Substitutions in a minibinder directed at Pseudomonas MobC

The starting design was an 83-residue minibinder that laid two helices against a largely helical surface of the mobilization protein MobC.

Target sequence: MSDKKAARSQVVAFRVPDEKFAPYEQKLKELGISKSDFFRKLLLERLDQVTIVAPSKDNAKLLFLYNKASNNLNQLAHRVHLAYKSEIVSERLYLKLMNSLAAIHALLLSGVDDADSG

Starting binder sequence: SEGLTPEEKEEEREEAKKRLRAFIGIMKPDSKEAMGKVLDIAKFLKEAGVSKENVDKFESKAEEIKQNFDQMVKEMEEELASI

Co-folded model of the target and the binder:
Amino acid sequence: MSDKKAARSQVVAFRVPDEKFAPYEQKLKELGISKSDFFRKLLLERLDQVTIVAPSKDNAKLLFLYNKASNNLNQLAHRVHLAYKSEIVSERLYLKLMNSLAAIHALLLSGVDDADSG
Amino acid sequence: SEGLTPEEKEEEREEAKKRLRAFIGIMKPDSKEAMGKVLDIAKFLKEAGVSKENVDKFESKAEEIKQNFDQMVKEMEEELASI
Repeated sequence: MSDKKAARSQVVAFRVPDEKFAPYEQKLKELGISKSDFFRKLLLERLDQVTIVAPSKDNAKLLFLYNKASNNLNQLAHRVHLAYKSEIVSERLYLKLMNSLAAIHALLLSGVDDADSG
Repeated sequence: SEGLTPEEKEEEREEAKKRLRAFIGIMKPDSKEAMGKVLDIAKFLKEAGVSKENVDKFESKAEEIKQNFDQMVKEMEEELASI
């Protein structure tokens, strides 16, 4: 029979990819403490250092601009594809146009990533 | 690749020219509009506090892509003139 008359508590559980956890596993072995003790100490001693960024209207505006640009790119891609199928443009020009559209799409994604990371 | 009369060949040439002209007429303004929206995102990134280094990289790449589109439109216009 265990002595479980301690104050109420919360269970916190999460998963960490093995490759990202490996440095912590080695550290825990060196310190000789449990995972629970380590992360509880880290959480409680560093709580005031955690910054949680709430979604803002600036983030919503960025997503709106991204979606609008992405819709234009999709329409352009469709028109370029139809021009190729109709033999209006050569395969060489078709590939250049499609590669440029893909580059814009990748650029848009990098802009979203940059805004998220600050 | 069938044996076409001179009149049929001229009709095909005129139709090809007409279709290429129509495609350029759509592609040119639509690419400008798309690139304009990409550059508006660059302005937003500046206002949102994204680092100057990352904003400069974004703008530089956006300008490079815009120049590539402008060149491809120019190539299509030259092709149209050669038909």

The binder's first helix ran from the target's loop residues Ile88 and Val89, past Leu76 and Asn72, to Leu62. Its second helix followed the target from Asp114 back through Ile104 and Leu97 to Arg92. Every structure and binding outcome described here was computed, and none came from experiment. Each variant was built on, and compared with, the best design up to that point, called the baseline.

(1) R19G+A62I was expected to hurt binding. The binder's Arg19 had rested against the target's Ile88, which glycine hardly reached. Ile62 made fuller contact with the target's Leu107 than alanine had, but binder Leu45 and Phe58 both left target Gly111. Glycine's poor helix propensity or crowding by isoleucine could have been responsible.

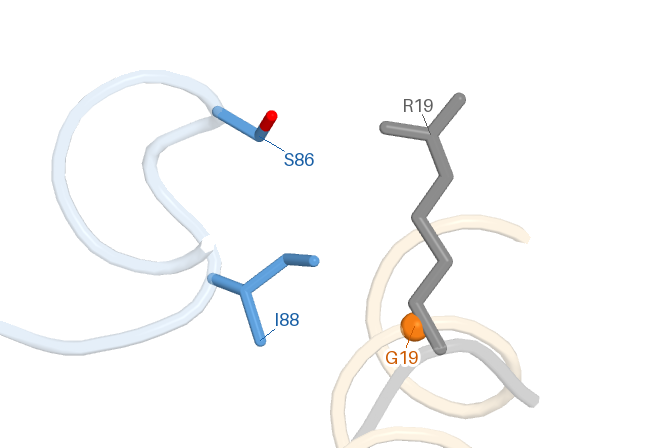
R19G beside target Ser86 and Ile88, with the old side chain in gray, the new one in orange and target residues in blue. Dashes in these pictures mark polar contacts in a single prediction; some don't hold up in repeat predictions, and the text doesn't count them.

(2) R19Q+N54E was also predicted to hurt. Gln19 preserved the contact with the target's Ile88. On the second helix, Asn54 had lain against the target's Asp114, and glutamate placed a second negative charge there. Repulsion was a plausible cause, although the two substitutions were not tested separately.

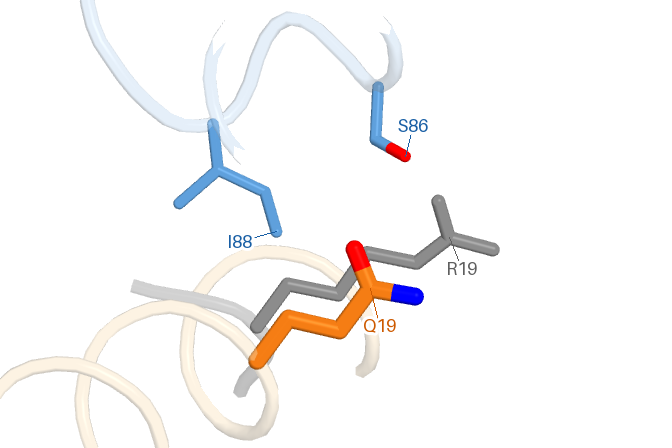
R19Q with target Ser86 and Ile88.

(3) M72W+M76V was expected to hurt. The binder's Met72 had nestled among target Leu93, Lys96 and Leu97. Tryptophan retained the last two and hydrogen-bonded to the Leu93 backbone, while Val76 touched Leu93 as methionine had. The contacts offered no clear explanation, though the rigid indole may have fitted poorly.

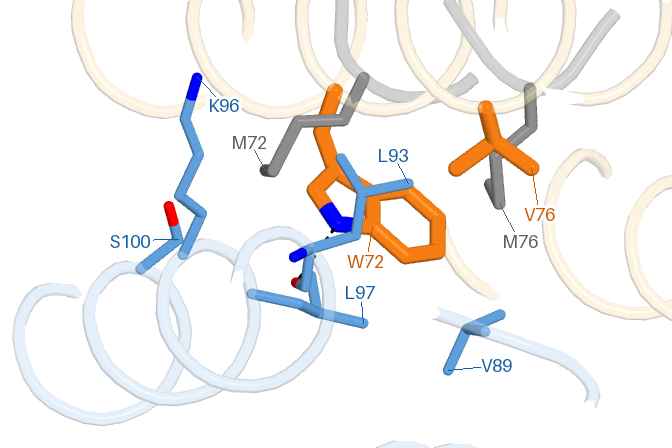
M72W+M76V with target Leu93, Lys96, Leu97 and Ser100.

(4) For F23Y+I41L, the prediction was again that it would hurt. Phe23 had occupied a nonpolar patch formed by target Val80, Ala83, Ile88 and Val89. Tyrosine lost both valines and met Arg79 instead, suggesting that its hydroxyl suited the patch poorly. Leu41 kept target Leu65 and added Leu108, while binder Val50 and Asn54 parted from target Asp114.

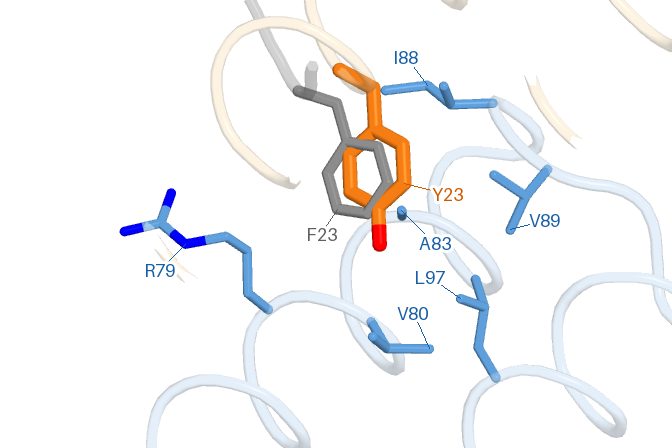
F23Y with target Arg79, Val80, Ala83, Ile88 and Val89.

(5) R19E+E75P was expected to hurt severely. In the baseline, Arg19 touched the target's Ile88, and Glu75 formed salt bridges with its Arg92 and Lys96. The variant could not be placed reliably on the target, so its contacts were unknown. Proline removed the bridging charge and probably distorted the second helix, though a contribution from Glu19 could not be excluded.

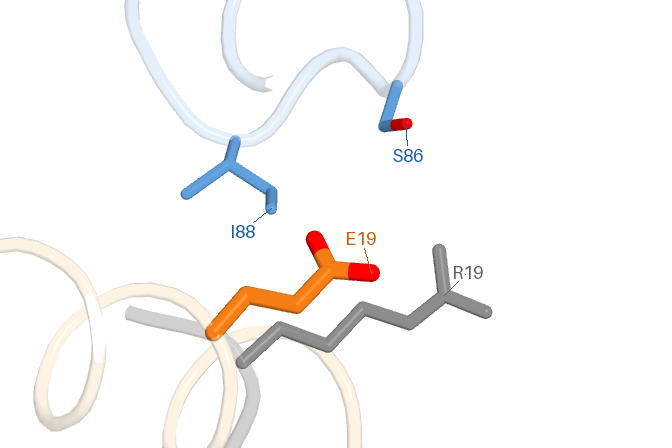
R19E near target Ser86 and Ile88, with the variant superimposed on the earlier design's pose.

(6) A34I was expected to help greatly and became the baseline. Ala34, on the first helix, had only grazed target Asn72, Leu73 and Leu76. Isoleucine pressed against all three and reached Ile104, apparently filling a hydrophobic hollow between two target helices. The hydrogen bond to target Asn72 passed from binder Lys37 to Glu33. As the only substitution, A34I could be credited with the gain.

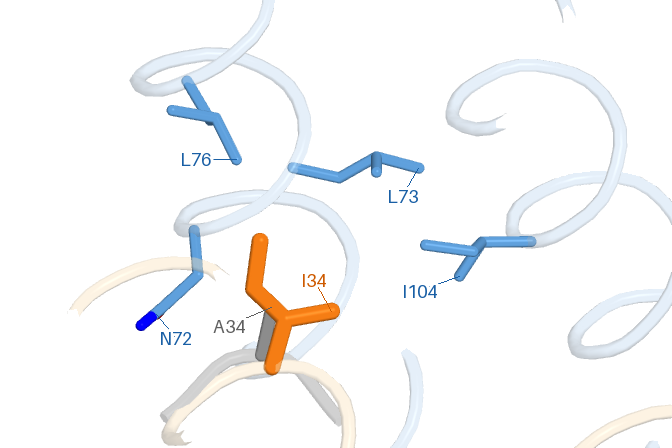
A34I with target Asn72, Leu73, Leu76 and Ile104.

(7) I41V+L45F was predicted to hurt, and the A34I baseline stood. Ile41 had touched target Leu62 and Leu65, whereas valine reached only Leu65. At the end of the first helix, Phe45 kept target Gly111 but exchanged Ala115 for Leu62, and binder Val50 lost target Asp114. The larger ring may have displaced this end of the binder.

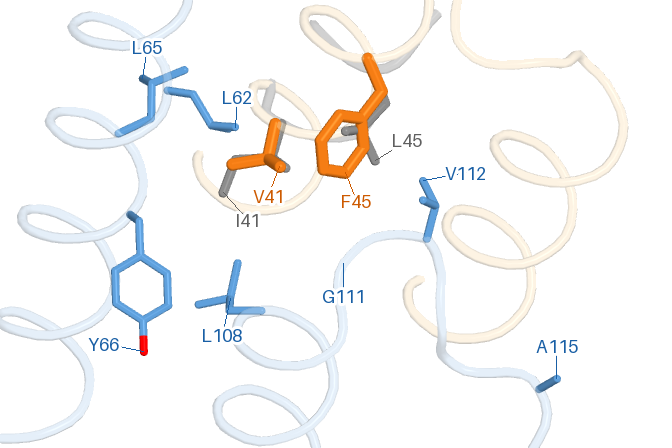
I41V+L45F with target Leu62, Leu65, Gly111 and Ala115.

(8) L45H+E79S was expected to make little difference and was not kept. His45 moved from leucine's partners, target Gly111 and Ala115, to Leu62 and Val112. Neither glutamate nor serine at binder position 79 engaged the target consistently. New contacts with target Leu65, Tyr66 and Val112 may have offset those lost at Asn72 and Asp114.

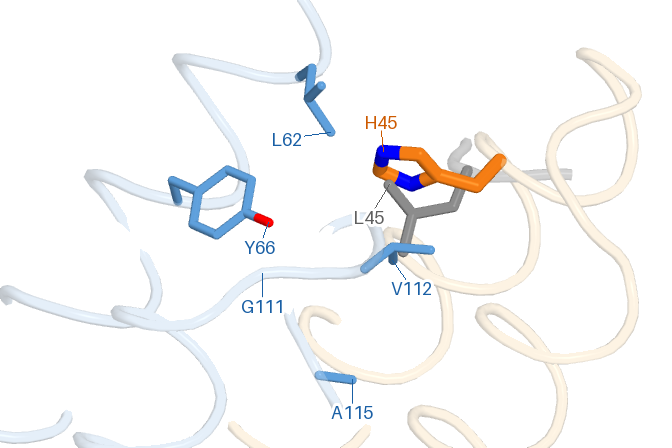
L45H with target Leu62, Gly111, Val112 and Ala115.

(9) I41V+M72I was expected to help, and both substitutions were carried forward. This time Val41 held target Leu62 and Leu65 and added Leu108. Ile72 kept methionine's contacts with target Lys96 and Leu97 but gave up Leu93, which binder Glu75 now touched. Compact, branched side chains may have let the helices seat better. Since I41V had also appeared in the unfavorable variant 7, its effect remained uncertain.

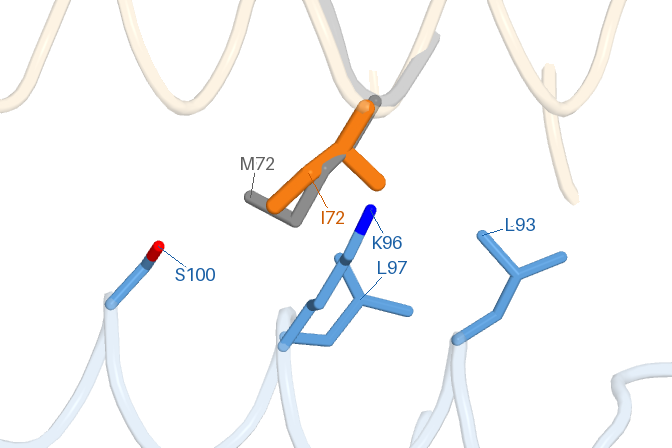
M72I with target Leu93, Lys96, Leu97 and Ser100.

(10) M27V+K37L was predicted to help and became the next baseline. Val27 only brushed target Leu76 and Leu97, against which methionine had packed. Leu37 retained lysine's contacts with target Lys68 and Ala69 but not Asn72. The shorter reach of both residues did not explain the gain. Removing a positive charge beside the target's Lys68 was one possible reason.

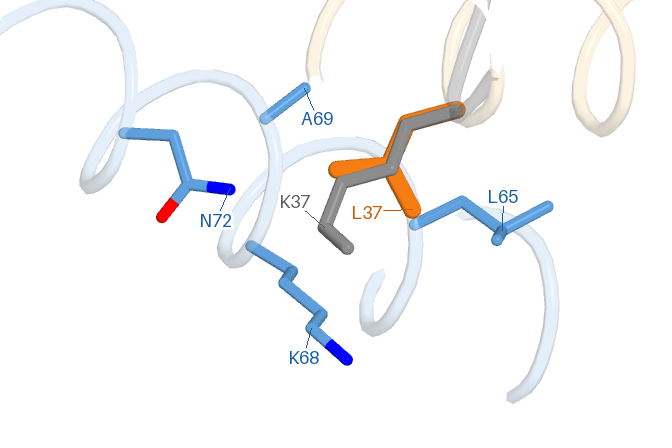
K37L with target Leu65, Lys68, Ala69 and Asn72.

(11) F44W+K61E left expected binding about the same and was not adopted. The binder's Phe44 had covered target Asp58, Lys61 and Leu62. Tryptophan added Asn59, Ala115 and a hydrogen bond to the Asp58 backbone. Binder position 61 touched target Leu107 with either charge. This edge of the site seemed to accept a larger ring without rewarding it.

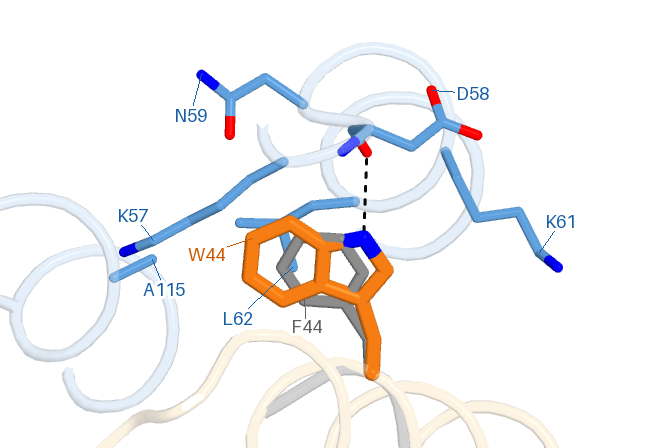
F44W with target Asp58, Asn59, Lys61, Leu62 and Ala115.

(12) F58K+I72D was expected to hurt substantially. Lys58 kept phenylalanine's contacts with target Leu107 and Gly111, and added hydrogen bonds to Ser110 and a salt bridge to Asp114. Asp72 stayed against target Lys96 and Leu97, now forming a salt bridge with the lysine and touching Leu93. Both substitutions put charges against leucines, and the cost of shedding their bound water probably outweighed the new polar bonds.

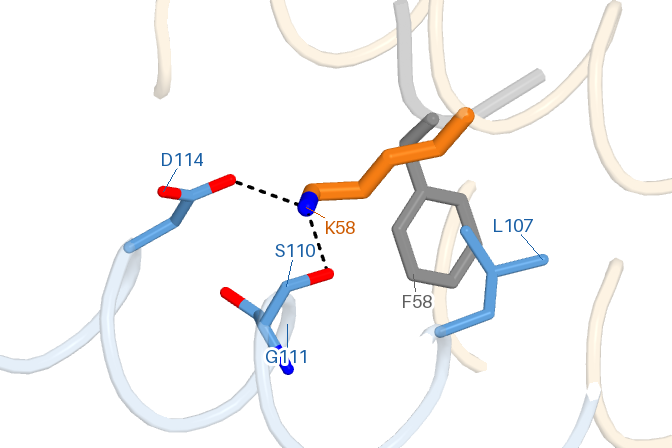
F58K with target Leu107, Ser110, Gly111 and Asp114.

(13) I34F+E75D was likewise predicted to hurt a great deal. Phe34 kept all of isoleucine's partners and reached target Leu101, but binder Asp30 lost target Leu76 and binder Met35 lost target Ile104, as though the ring had overfilled the hollow. Asp75, shorter than glutamate, held the salt bridge to target Lys96 but not the one to Arg92. Either change could have dominated.

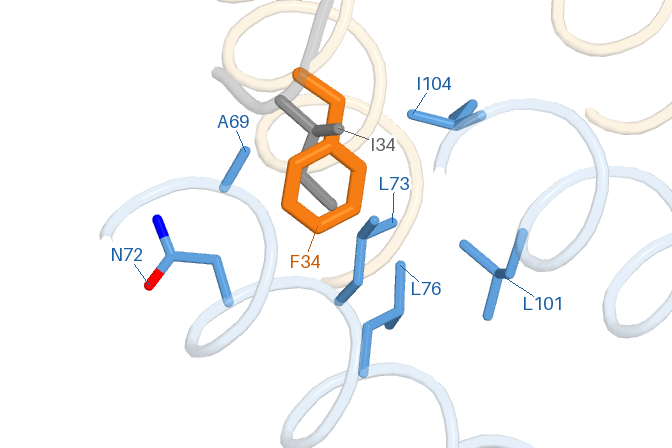
I34F with target Asn72, Leu73, Leu76, Leu101 and Ile104.

(14) M35Q was expected neither to help nor to hurt appreciably, and the baseline was retained. Met35 had leaned on the target's Ile104, whereas glutamine found no consistent partner. Binder Phe69 also left Ile104. The methionine contact thus appeared dispensable, perhaps because the binder's Ile34 still covered that residue.

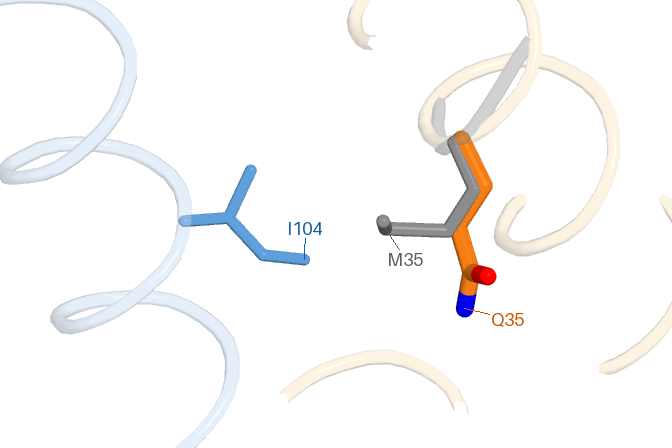
M35Q with target Ile104.

(15) With R19I+E33Y, predicted binding was essentially unchanged, and neither substitution was kept. Ile19 met the target's Ile88 as arginine had, although binder Phe23 lost that contact. Tyr33 replaced glutamate's hydrogen bond to target Asn72 with packing against Lys68 and Asn72, possibly an even trade.

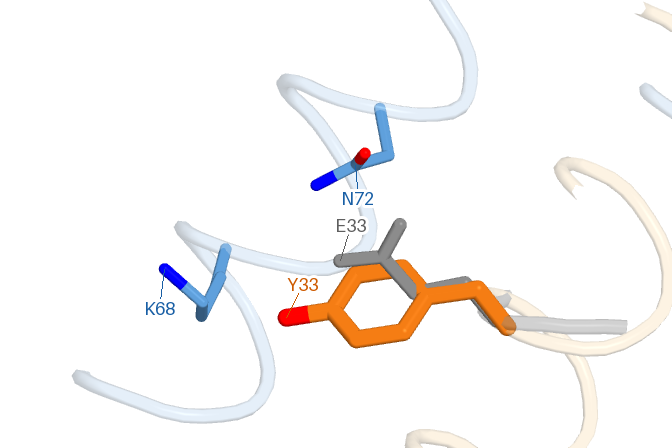
E33Y with target Lys68 and Asn72.

(16) K61N+E79R was expected to have little effect and was not adopted. The binder's Asn61 touched target Leu107 just as lysine had. Glu79 had only skimmed target Leu93, and arginine made no lasting contact. Together with variants 8 and 11, this suggested that charge mattered little at either position.

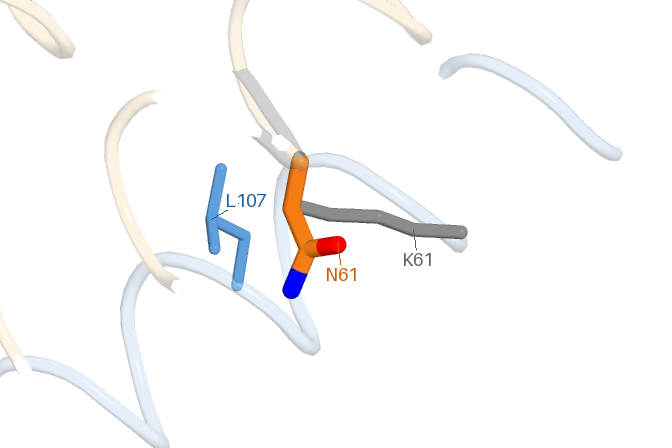
K61N with target Leu107.

The best design overall was variant 10, which carried M27V+A34I+K37L+I41V+M72I. It was predicted to bind far better than the starting design, and its interface was modelled with confidence.

Final binder sequence: SEGLTPEEKEEEREEAKKRLRAFIGIVKPDSKEIMGLVLDVAKFLKEAGVSKENVDKFESKAEEIKQNFDQIVKEMEEELASI

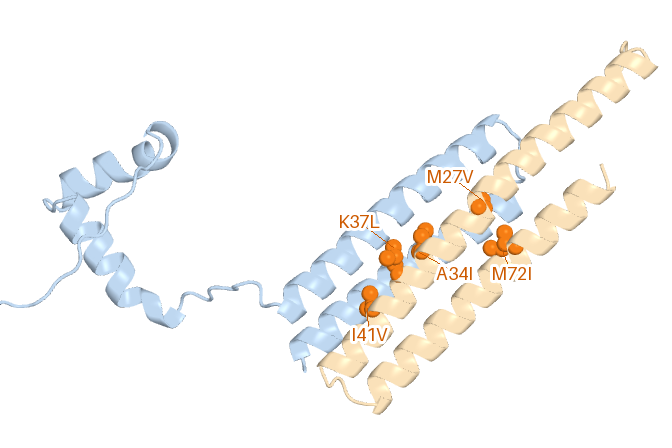
The final complex, with the target in pale blue, the binder in pale orange and the side chains that differ from the start as orange spheres.

The predictions favored a hydrophobic binder face with closely fitted side chains. The clearest preference was for isoleucine at binder position 34, against target Leu73, Leu76 and Ile104. Alanine appeared too small there, and phenylalanine possibly too large. Aliphatic residues at binder positions 37, 41 and 72 belonged to favorable pairs, together with Val27, although their individual contributions were unresolved. Binder Phe23 covered target Val80 through Val89, Phe58 covered Leu107 and Gly111, and Phe69, which was never varied, covered Leu97 through Ile104. At the rim, the predictions favored keeping binder Glu75, long enough to reach both target Arg92 and Lys96. Binder positions 35, 44, 61 and 79 tolerated the substitutions tried.

On the evidence of paired substitutions, the features to avoid were charges at binder positions 58 and 72, a hydroxyl on the ring at 23, large rings at 34 and 72, an acid beside target Asp114, and glycine or proline within the helices. Additional hydrogen bonds and salt bridges did not by themselves improve predicted binding.